# Reading substitutions in a nanobody against an algal kinase domain

The starting design is a 116-residue nanobody modelled against a protein kinase domain-containing protein from Emiliania huxleyi.

Target sequence: LTGMTGSLRYMAPEVALSQPYNHKAEVFSFTSLLYHMLSRRKPFEFMTPSVFLREACRGGNRPPLGKAWPAQLRGLVAAGWSAELAERPEFEAVVRALEAMPRE

Starting nanobody: QVQLQESGGGLVQAGGSLRLSCVASGRTSSMYAAVWFRQAPGKERKFVAAIMGSKTFYAESVKGRFTISRDNAKNTVHLQMNSLKPEDTAVYYCHSLFRDDDDFYWGKGTQVTVSS

The predicted pose of the binder on its target:
Amino acid sequence: LTGMTGSLRYMAPEVALSQPYNHKAEVFSFTSLLYHMLSRRKPFEFMTPSVFLREACRGGNRPPLGKAWPAQLRGLVAAGWSAELAERPEFEAVVRALEAMPRE
Amino acid sequence: QVQLQESGGGLVQAGGSLRLSCVASGRTSSMYAAVWFRQAPGKERKFVAAIMGSKTFYAESVKGRFTISRDNAKNTVHLQMNSLKPEDTAVYYCHSLFRDDDDFYWGKGTQVTVSS
Repeated sequence: LTGMTGSLRYMAPEVALSQPYNHKAEVFSFTSLLYHMLSRRKPFEFMTPSVFLREACRGGNRPPLGKAWPAQLRGLVAAGWSAELAERPEFEAVVRALEAMPRE
Repeated sequence: QVQLQESGGGLVQAGGSLRLSCVASGRTSSMYAAVWFRQAPGKERKFVAAIMGSKTFYAESVKGRFTISRDNAKNTVHLQMNSLKPEDTAVYYCHSLFRDDDDFYWGKGTQVTVSS
């Protein structure tokens, strides 16, 4: 038994709920990594596994996005966390956003 | 606490290969995710490759040349770097997340220098 660990908090909702998925599930997961790096906070930090499944996966709740982030990155994170697979950007766009992040 | 140590860097001629390792020590579970970044002098840090669960991801600039892999029995992540170019010259950092730990850990880096 594990609590809310790194593997679960980074899963796309469809993967966590054992639903059909495609390559866009990976986009969600890397968006969560991007969020962690941009915000310096773990995604879904204070959720237990059951809360994560209920609120984030089924309910669509997402952490607030930083107002100081570049608008393009805010938009990319929002899109990468969409419940709709087609609305998520392709993996390459997320990678380019990670490459563009300043260290500080 | 968990300690990460990168190794395997060095000086190599263009076209050559290096294999980087990122070894975790401490009393934590296996790695769930690991990310390699690199930073050249005076430049911003850049994403190189990541492994998350069983899935791997690569920056476009290294796709087809670099391979990330994980050995859970040894709590080690490797970055096999082939067909190296002078543009790959950088300090390479490993950043990892463990299954039973909510924190990312950051290594101290290993220098890779590719001469033309």

Numbering runs sequentially along each chain and follows no antibody scheme. All structures and binding effects here come from computer prediction, not laboratory measurement.

The nanobody sits against a mostly helical surface. Its framework residue F37 rests on target M37, and its F47 on target F30, V95 and L98. CDR2 reaches target Y10, S29, F30 and F91, while CDR3 covers target Y10, L33 and H36 and forms salt bridges with target R9 and K42.

Each mutant is built from, and compared with, the best design so far. Residues belong to the nanobody unless marked as the target's.

## Y32D, F57S, D103G and F104I

Q: Y32 grazes target G6, S7 and Y10, and F57 lies on target F30 and F91. D103 pairs with target K42, and F104 covers target Y10, L33 and H36. Is the Y32D, F57S, D103G, F104I mutant a weaker or stronger predicted partner?

A: Weaker, it appears, and the model cannot place it reliably. Removing three aromatic rings and a salt bridge probably strips away too much, though no single substitution can be blamed.

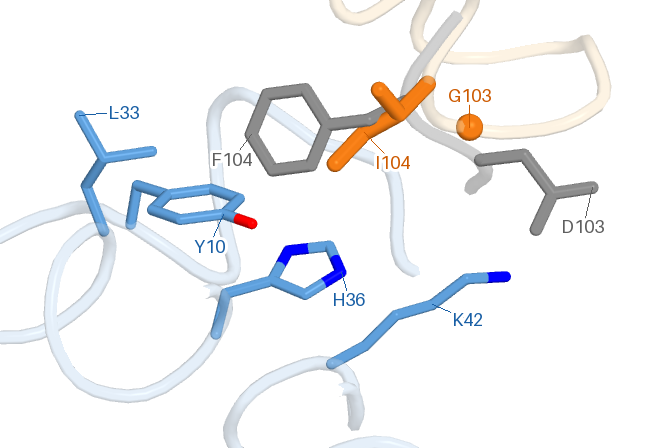
F104I and D103G on the earlier pose near target Y10, L33, H36 and K42, with old side chains gray, new ones orange and target residues blue. Only one of the repeated predictions is pictured each time, with dashes for its possible hydrogen bonds; a bond that most other predictions lack is treated as absent in the text.

## M52R

Q: M52, in CDR2, rests against target Y10 and S29. What is the predicted net effect of M52R on binding?

A: A large net loss, with no dependable pose. Arginine brings a positive charge to a loop that already holds K55, and it may be hard to accommodate among these neighbours.

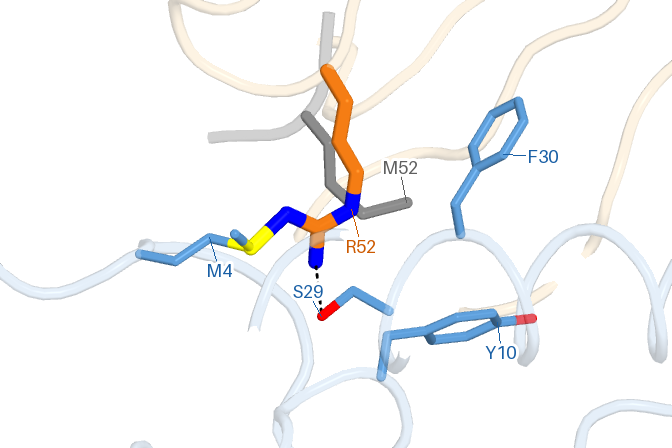
M52R beside target Y10, S29 and F30.

## F104Y

Q: F104, in CDR3, lies across target Y10, L33 and H36. Is predicted binding lost with F104Y?

A: No, it is about preserved. The pose shifts, and Y104 meets target M37, R40 and E104, hydrogen bonding to the backbone of the last. The new contacts seem only to offset the old, and the substitution is not kept.

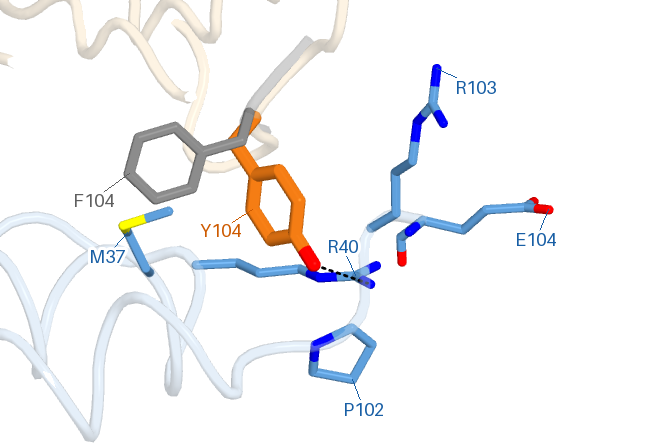
F104Y near target M37, R40 and E104, with the old nanobody laid onto the new pose.

## M52R, K55V and F57L

Q: In CDR2, M52 contacts target Y10 and S29, K55 just brushes target E26, and F57 lies on target F30 and F91. Does combining M52R, K55V and F57L make a weaker or stronger predicted partner?

A: Stronger, it appears, and this becomes the best design so far. In a shifted pose, R52 forms a salt bridge with target E26 and leans on target S29 and F30. V55 settles against target E26, F30 and F91, while L57 keeps the old ring's partners and adds target V95. A33 also meets target L33, and the E60 backbone hydrogen bonds to target E99.

Since M52R alone is unfavorable, its companions evidently matter. They may remove a competing charge and make room for the arginine.

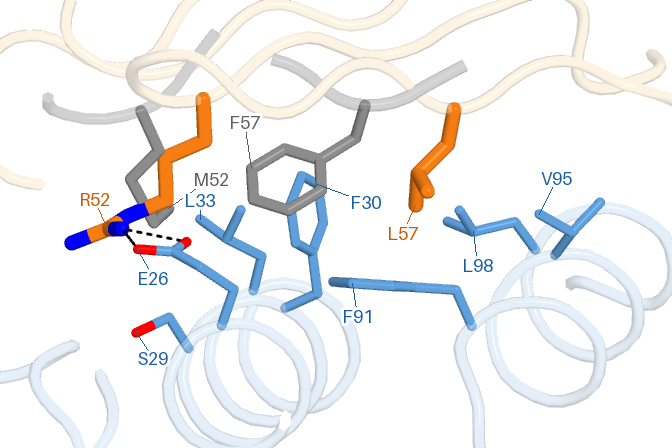
M52R and F57L among target E26, S29, F30, F91 and V95.

## R52A, Y58S and F104R

Q: R52 pairs with target E26, Y58 skims target V95, and F104 now rests on target H36 and M37. What net effect on binding is expected from R52A, Y58S and F104R?

A: A large net loss, and no convincing pose emerges. Alanine gives up the salt bridge, and arginine puts a charge where a nonpolar ring sat. Either could contribute, as could the smaller residue at 58.

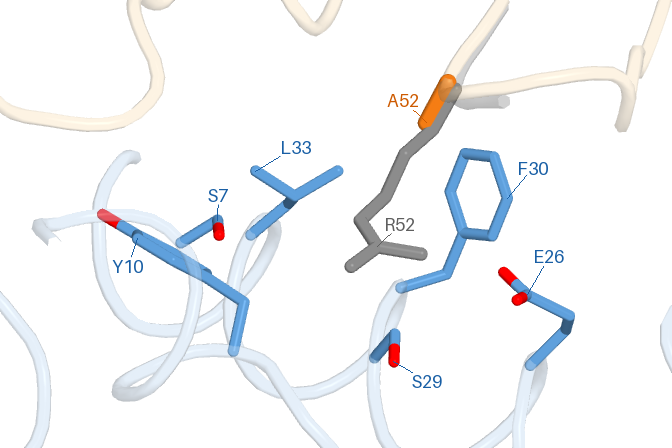
R52A on the earlier pose near target E26, S29 and F30.

## L57P

Q: L57 fits against target F30, F91 and V95. Is binding predicted to be lost with L57P?

A: Yes, it declines sharply, and the model finds no settled arrangement. Proline has less reach than leucine and constrains the backbone, so it probably both uncovers this hydrophobic patch and distorts CDR2.

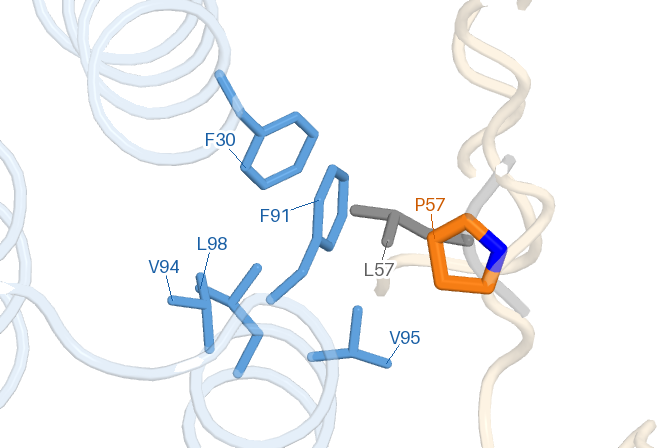
L57P facing target F30, F91 and V95.

## I51Q, R52V and F104Y

Q: I51 has slight contact with target F30, R52 bridges to target E26, and F104 lies on target H36 and M37. Is the I51Q, R52V, F104Y mutant a weaker or stronger predicted partner?

A: Much weaker, it appears, with no trustworthy pose. F104Y is neutral in the starting design, so suspicion leans toward the short valine at 52 or the polar glutamine at 51, although the surroundings have since changed.

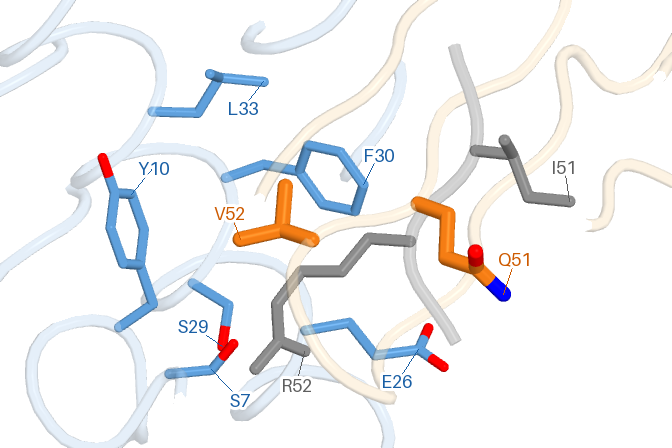
R52V and I51Q near target E26, S29 and F30.

## R52F

Q: Besides pairing with target E26, R52 lies along target S29 and F30. What does R52F do to predicted binding overall?

A: It brings a large net gain and is carried forward. F52 nestles among target Y10, S29, F30 and L33. Elsewhere, H95 meets target M37, D102 lies against target R9, and D103 hydrogen bonds to target H36. The ring probably fills this largely nonpolar site well enough to outweigh the lost salt bridge.

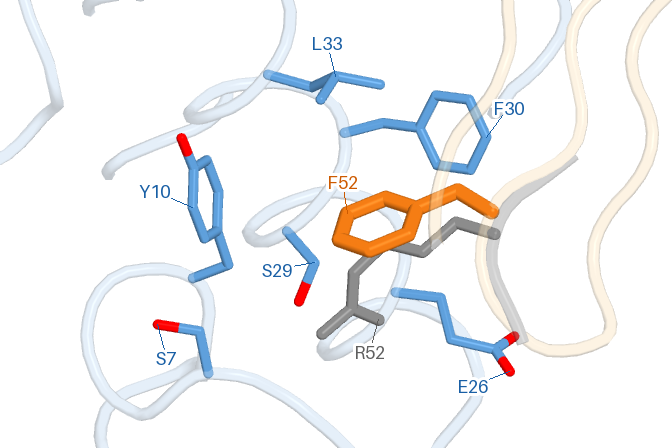
R52F among target Y10, E26, S29, F30 and L33.

## R99Y

Q: R99, in CDR3, only grazes target G6. Does R99Y cost any predicted binding?

A: Yes, binding declines steeply. Y99 rests on target S7, Y32 reaches target L33, and the D102 backbone bonds to target H36. However, F52 trades target Y10 and S29 for target F91, and E44 leaves target R103. The harm may come from unseating F52 rather than from tyrosine's own contact.

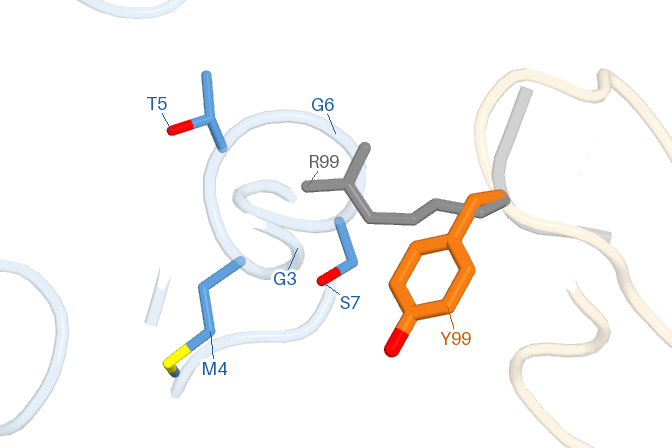
R99Y beside target T5, G6 and S7.

## F52R, G53R, F98L and R99Y

Q: F52 sits among target Y10, S29, F30 and L33, and R99 brushes target G6. G53 and F98 have no lasting target contact. Do F52R, G53R, F98L and R99Y together give a weaker or stronger predicted partner?

A: Stronger, it appears, making this the best design so far. R52 and R53 both form salt bridges with target E26, and R52 also lies along target S29, F30 and L33. Y99 rests on target G6, while L98 makes no steady contact.

The doubled charge pairing is a plausible cause, but it is not tested separately. Two substitutions that look unfavorable alone, F52R and R99Y, are accommodated in this company.

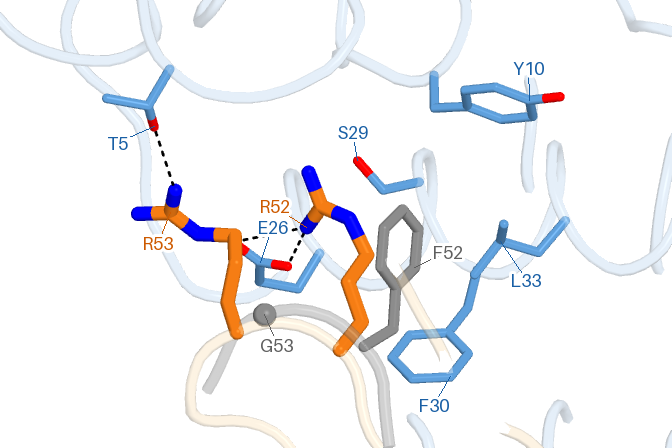
F52R and G53R near target E26, S29, F30 and L33.

## L57Y

Q: L57 still covers target F30, F91 and V95. What is the computed net effect of L57Y on binding?

A: A large net loss, leaving no reliable pose. Phenylalanine occupies this position in the starting design, so a ring is not excluded outright. Tyrosine's hydroxyl may suit the greasy patch poorly, or the shifted pose may leave too little room.

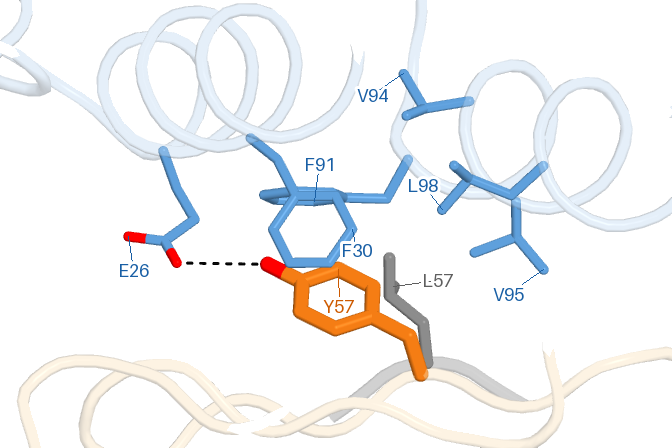
L57Y facing target F30, F91 and V95.

## Y99V

Q: Y99 lies against target G6. Is modelled binding lost with Y99V?

A: No, it is roughly preserved. V99 still touches target G6, while R45 gains contact with target R103 and F37 loses target M37. The ring seems dispensable here, but with no clear gain, Y99 stays.

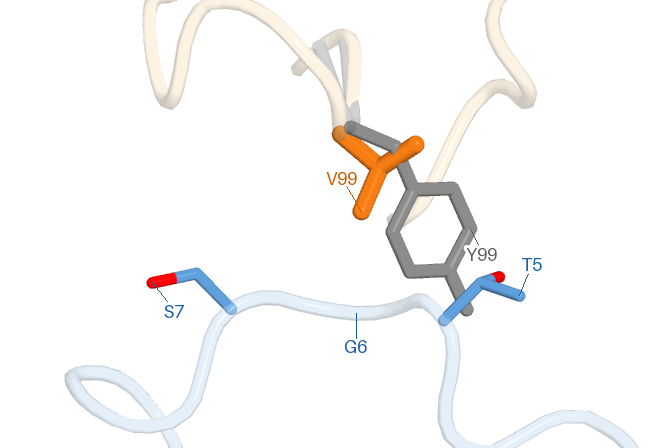
Y99V beside target T5, G6 and S7.

## R53I, L97V and D103A

Q: R53 pairs with target E26, and L97 rests on target Y10. D103 hydrogen bonds to target H36 and lies against target K42. Is the R53I, L97V, D103A mutant expected to be a weaker or stronger partner?

A: Far weaker, it appears. V97 keeps contact with target Y10, but I53 and A103 hold nothing steadily. The two lost polar interactions are the likely cost, and a new backbone hydrogen bond between Y99 and target G6 does not make up the deficit.

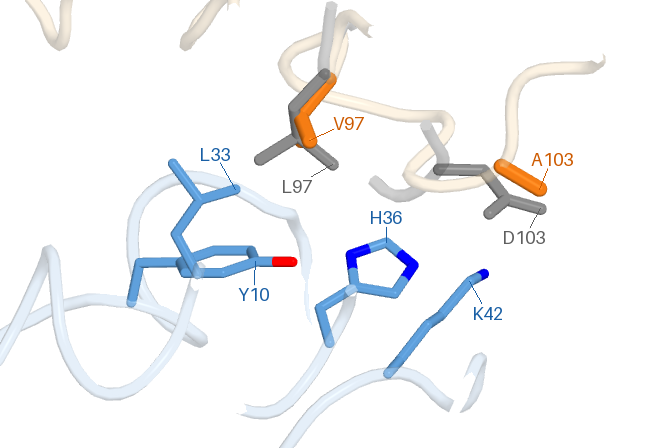
L97V and D103A near target Y10, H36 and K42.

## M31F, R53D, V55A and F104M

Q: M31 has no steady target contact, and R53 bridges to target E26. V55 touches target E26, F30 and F91, and F104 covers target L33, H36 and M37. What is the predicted net effect of M31F, R53D, V55A and F104M?

A: A large net loss in binding. M104 keeps the ring's partners, and F31 stays clear of the target. D53 loses the salt bridge, A55 no longer reaches target F91, and D102 stops lying against target R9, although L97 gains target H36. Placing an acid near target E26 is a likely contributor.

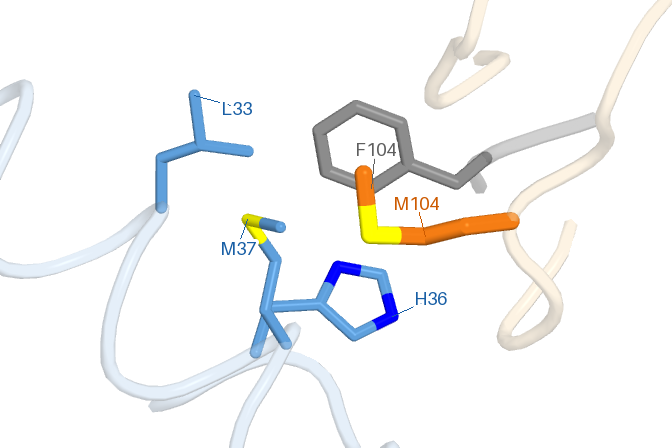
F104M against target L33, H36 and M37.

## R53I, L97D and F104G

Q: R53 pairs with target E26, L97 lies on target Y10, and F104 spans target L33, H36 and M37. Is predicted binding lost with R53I, L97D and F104G?

A: Yes, it declines greatly, and no credible pose is found. The mutant removes a salt bridge, swaps a nonpolar contact for a charge and deletes a ring, and their separate costs are unknown.

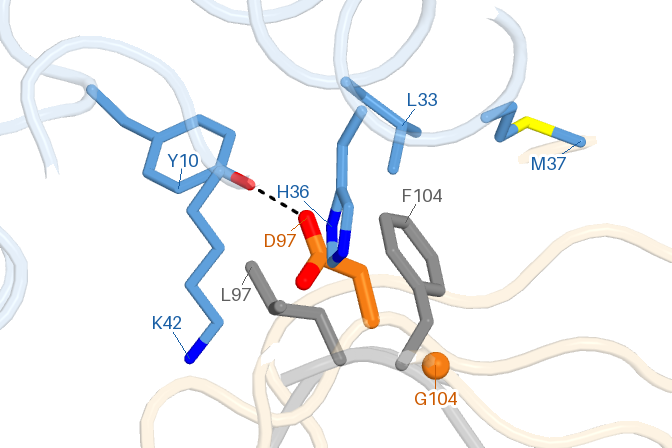
L97D and F104G near target Y10, L33, H36 and M37.

## L57P, L97G, Y99N and D103Y

Q: L57 contacts target F30, F91 and V95, L97 target Y10, Y99 target G6, and D103 target H36 and K42. Do L57P, L97G, Y99N and D103Y make a weaker or stronger predicted partner?

A: Much weaker, it appears, without a dependable placement. L57P alone is very damaging in an earlier design and may suffice here, so little can be learned about the other three.

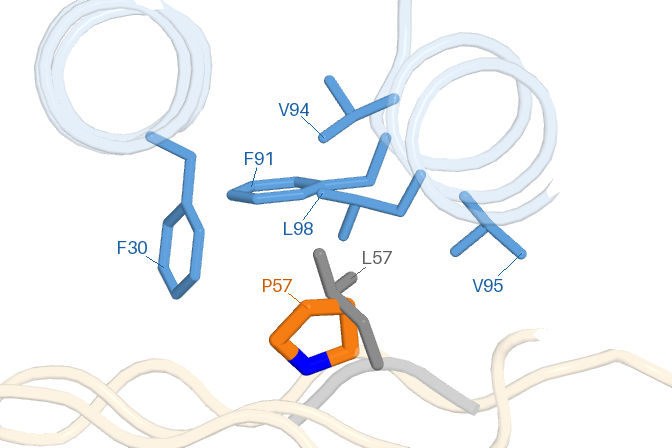
L57P near target F30, F91, V95 and L98.

## A33P, V55F and D102I

Q: A33 touches target L33, and V55 fits against target E26, F30 and F91. D102 pairs with target R9, hydrogen bonds to target S7 and contacts target Y10 and K42. What net effect on binding is computed for A33P, V55F and D102I?

A: A large net loss, with the pose left uncertain. Isoleucine cannot make aspartate's polar bonds, while proline may strain CDR1 and phenylalanine may crowd position 55.

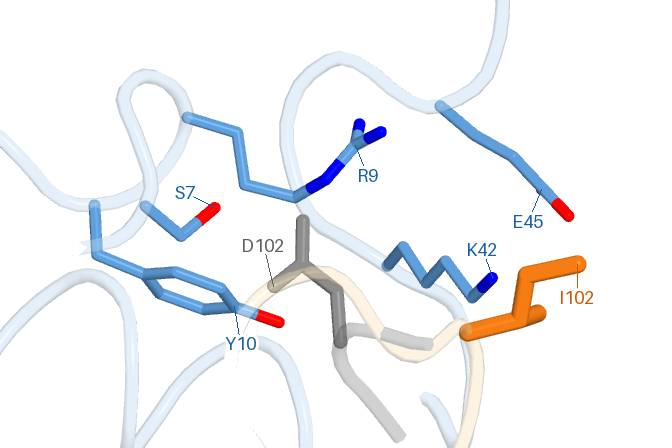
D102I on the earlier pose near target S7, R9, Y10 and K42.

## Y32I

Q: Y32, in CDR1, rests on target G6 and Y10. Is binding expected to suffer with Y32I?

A: No, it is about preserved. I32 keeps target G6 but not target Y10, and F37 loses target M37. These contacts seem to count for little, and the substitution is not adopted.

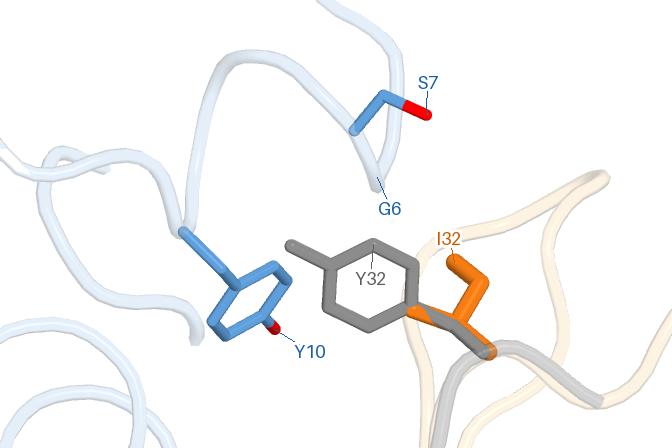
Y32I beside target G6, S7 and Y10.

## D102K

Q: D102 holds target R9 by a salt bridge and target S7 by a hydrogen bond, and touches target Y10 and K42. Is the D102K mutant a weaker or stronger predicted partner?

A: Far weaker, it appears, and the model cannot place it with confidence. Lysine puts a positive charge beside target R9 and K42, probably turning attraction into repulsion.

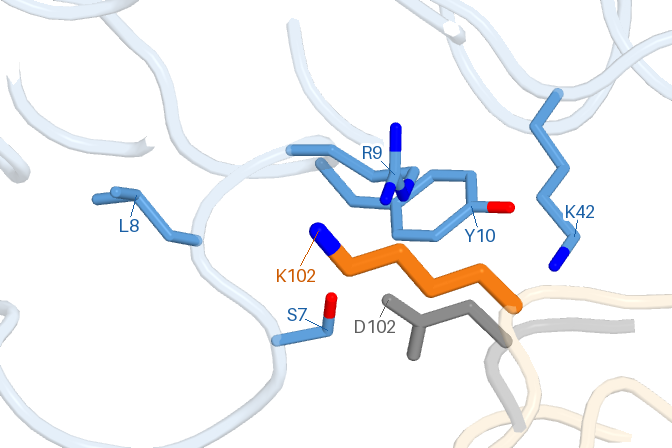
D102K on the earlier pose near target S7, R9, Y10 and K42.

## What this target wants

The best design overall is the F52R, G53R, F98L, R99Y mutant, which also retains K55V and F57L. It has a confidently modelled interface and is predicted to bind far better than the starting design.

Final nanobody: QVQLQESGGGLVQAGGSLRLSCVASGRTSSMYAAVWFRQAPGKERKFVAAIRRSVTLYAESVKGRFTISRDNAKNTVHLQMNSLKPEDTAVYYCHSLLYDDDDFYWGKGTQVTVSS

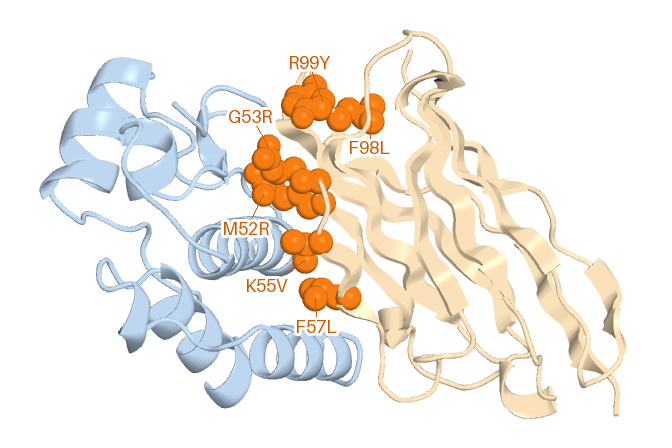
The whole final complex, with the target pale blue, the nanobody pale orange and side chains that differ from the start as orange spheres.

In CDR2, the predictions favor moderate nonpolar side chains, V55 and L57, over the patch formed by target F30, F91 and V95. They favor a large residue at 52: either phenylalanine among target Y10, F30 and L33, or arginine paired with target E26, best of all in the design that also has R53.

In CDR3, they favor an acid at 102 facing target R9 and K42. Support for D103 at target H36, L97 on target Y10 and a bulky, uncharged residue at 104 is less direct, coming mostly from combined substitutions. Positions 32 and 99 each accept a smaller branched side chain in the final design.

The predictions argue against proline or tyrosine at 57 and a positive charge at 102, and more tentatively against shrinking 52 or replacing R53. They also favor judging substitutions with their neighbours, since M52R and R99Y each hurt alone yet both belong to the best design.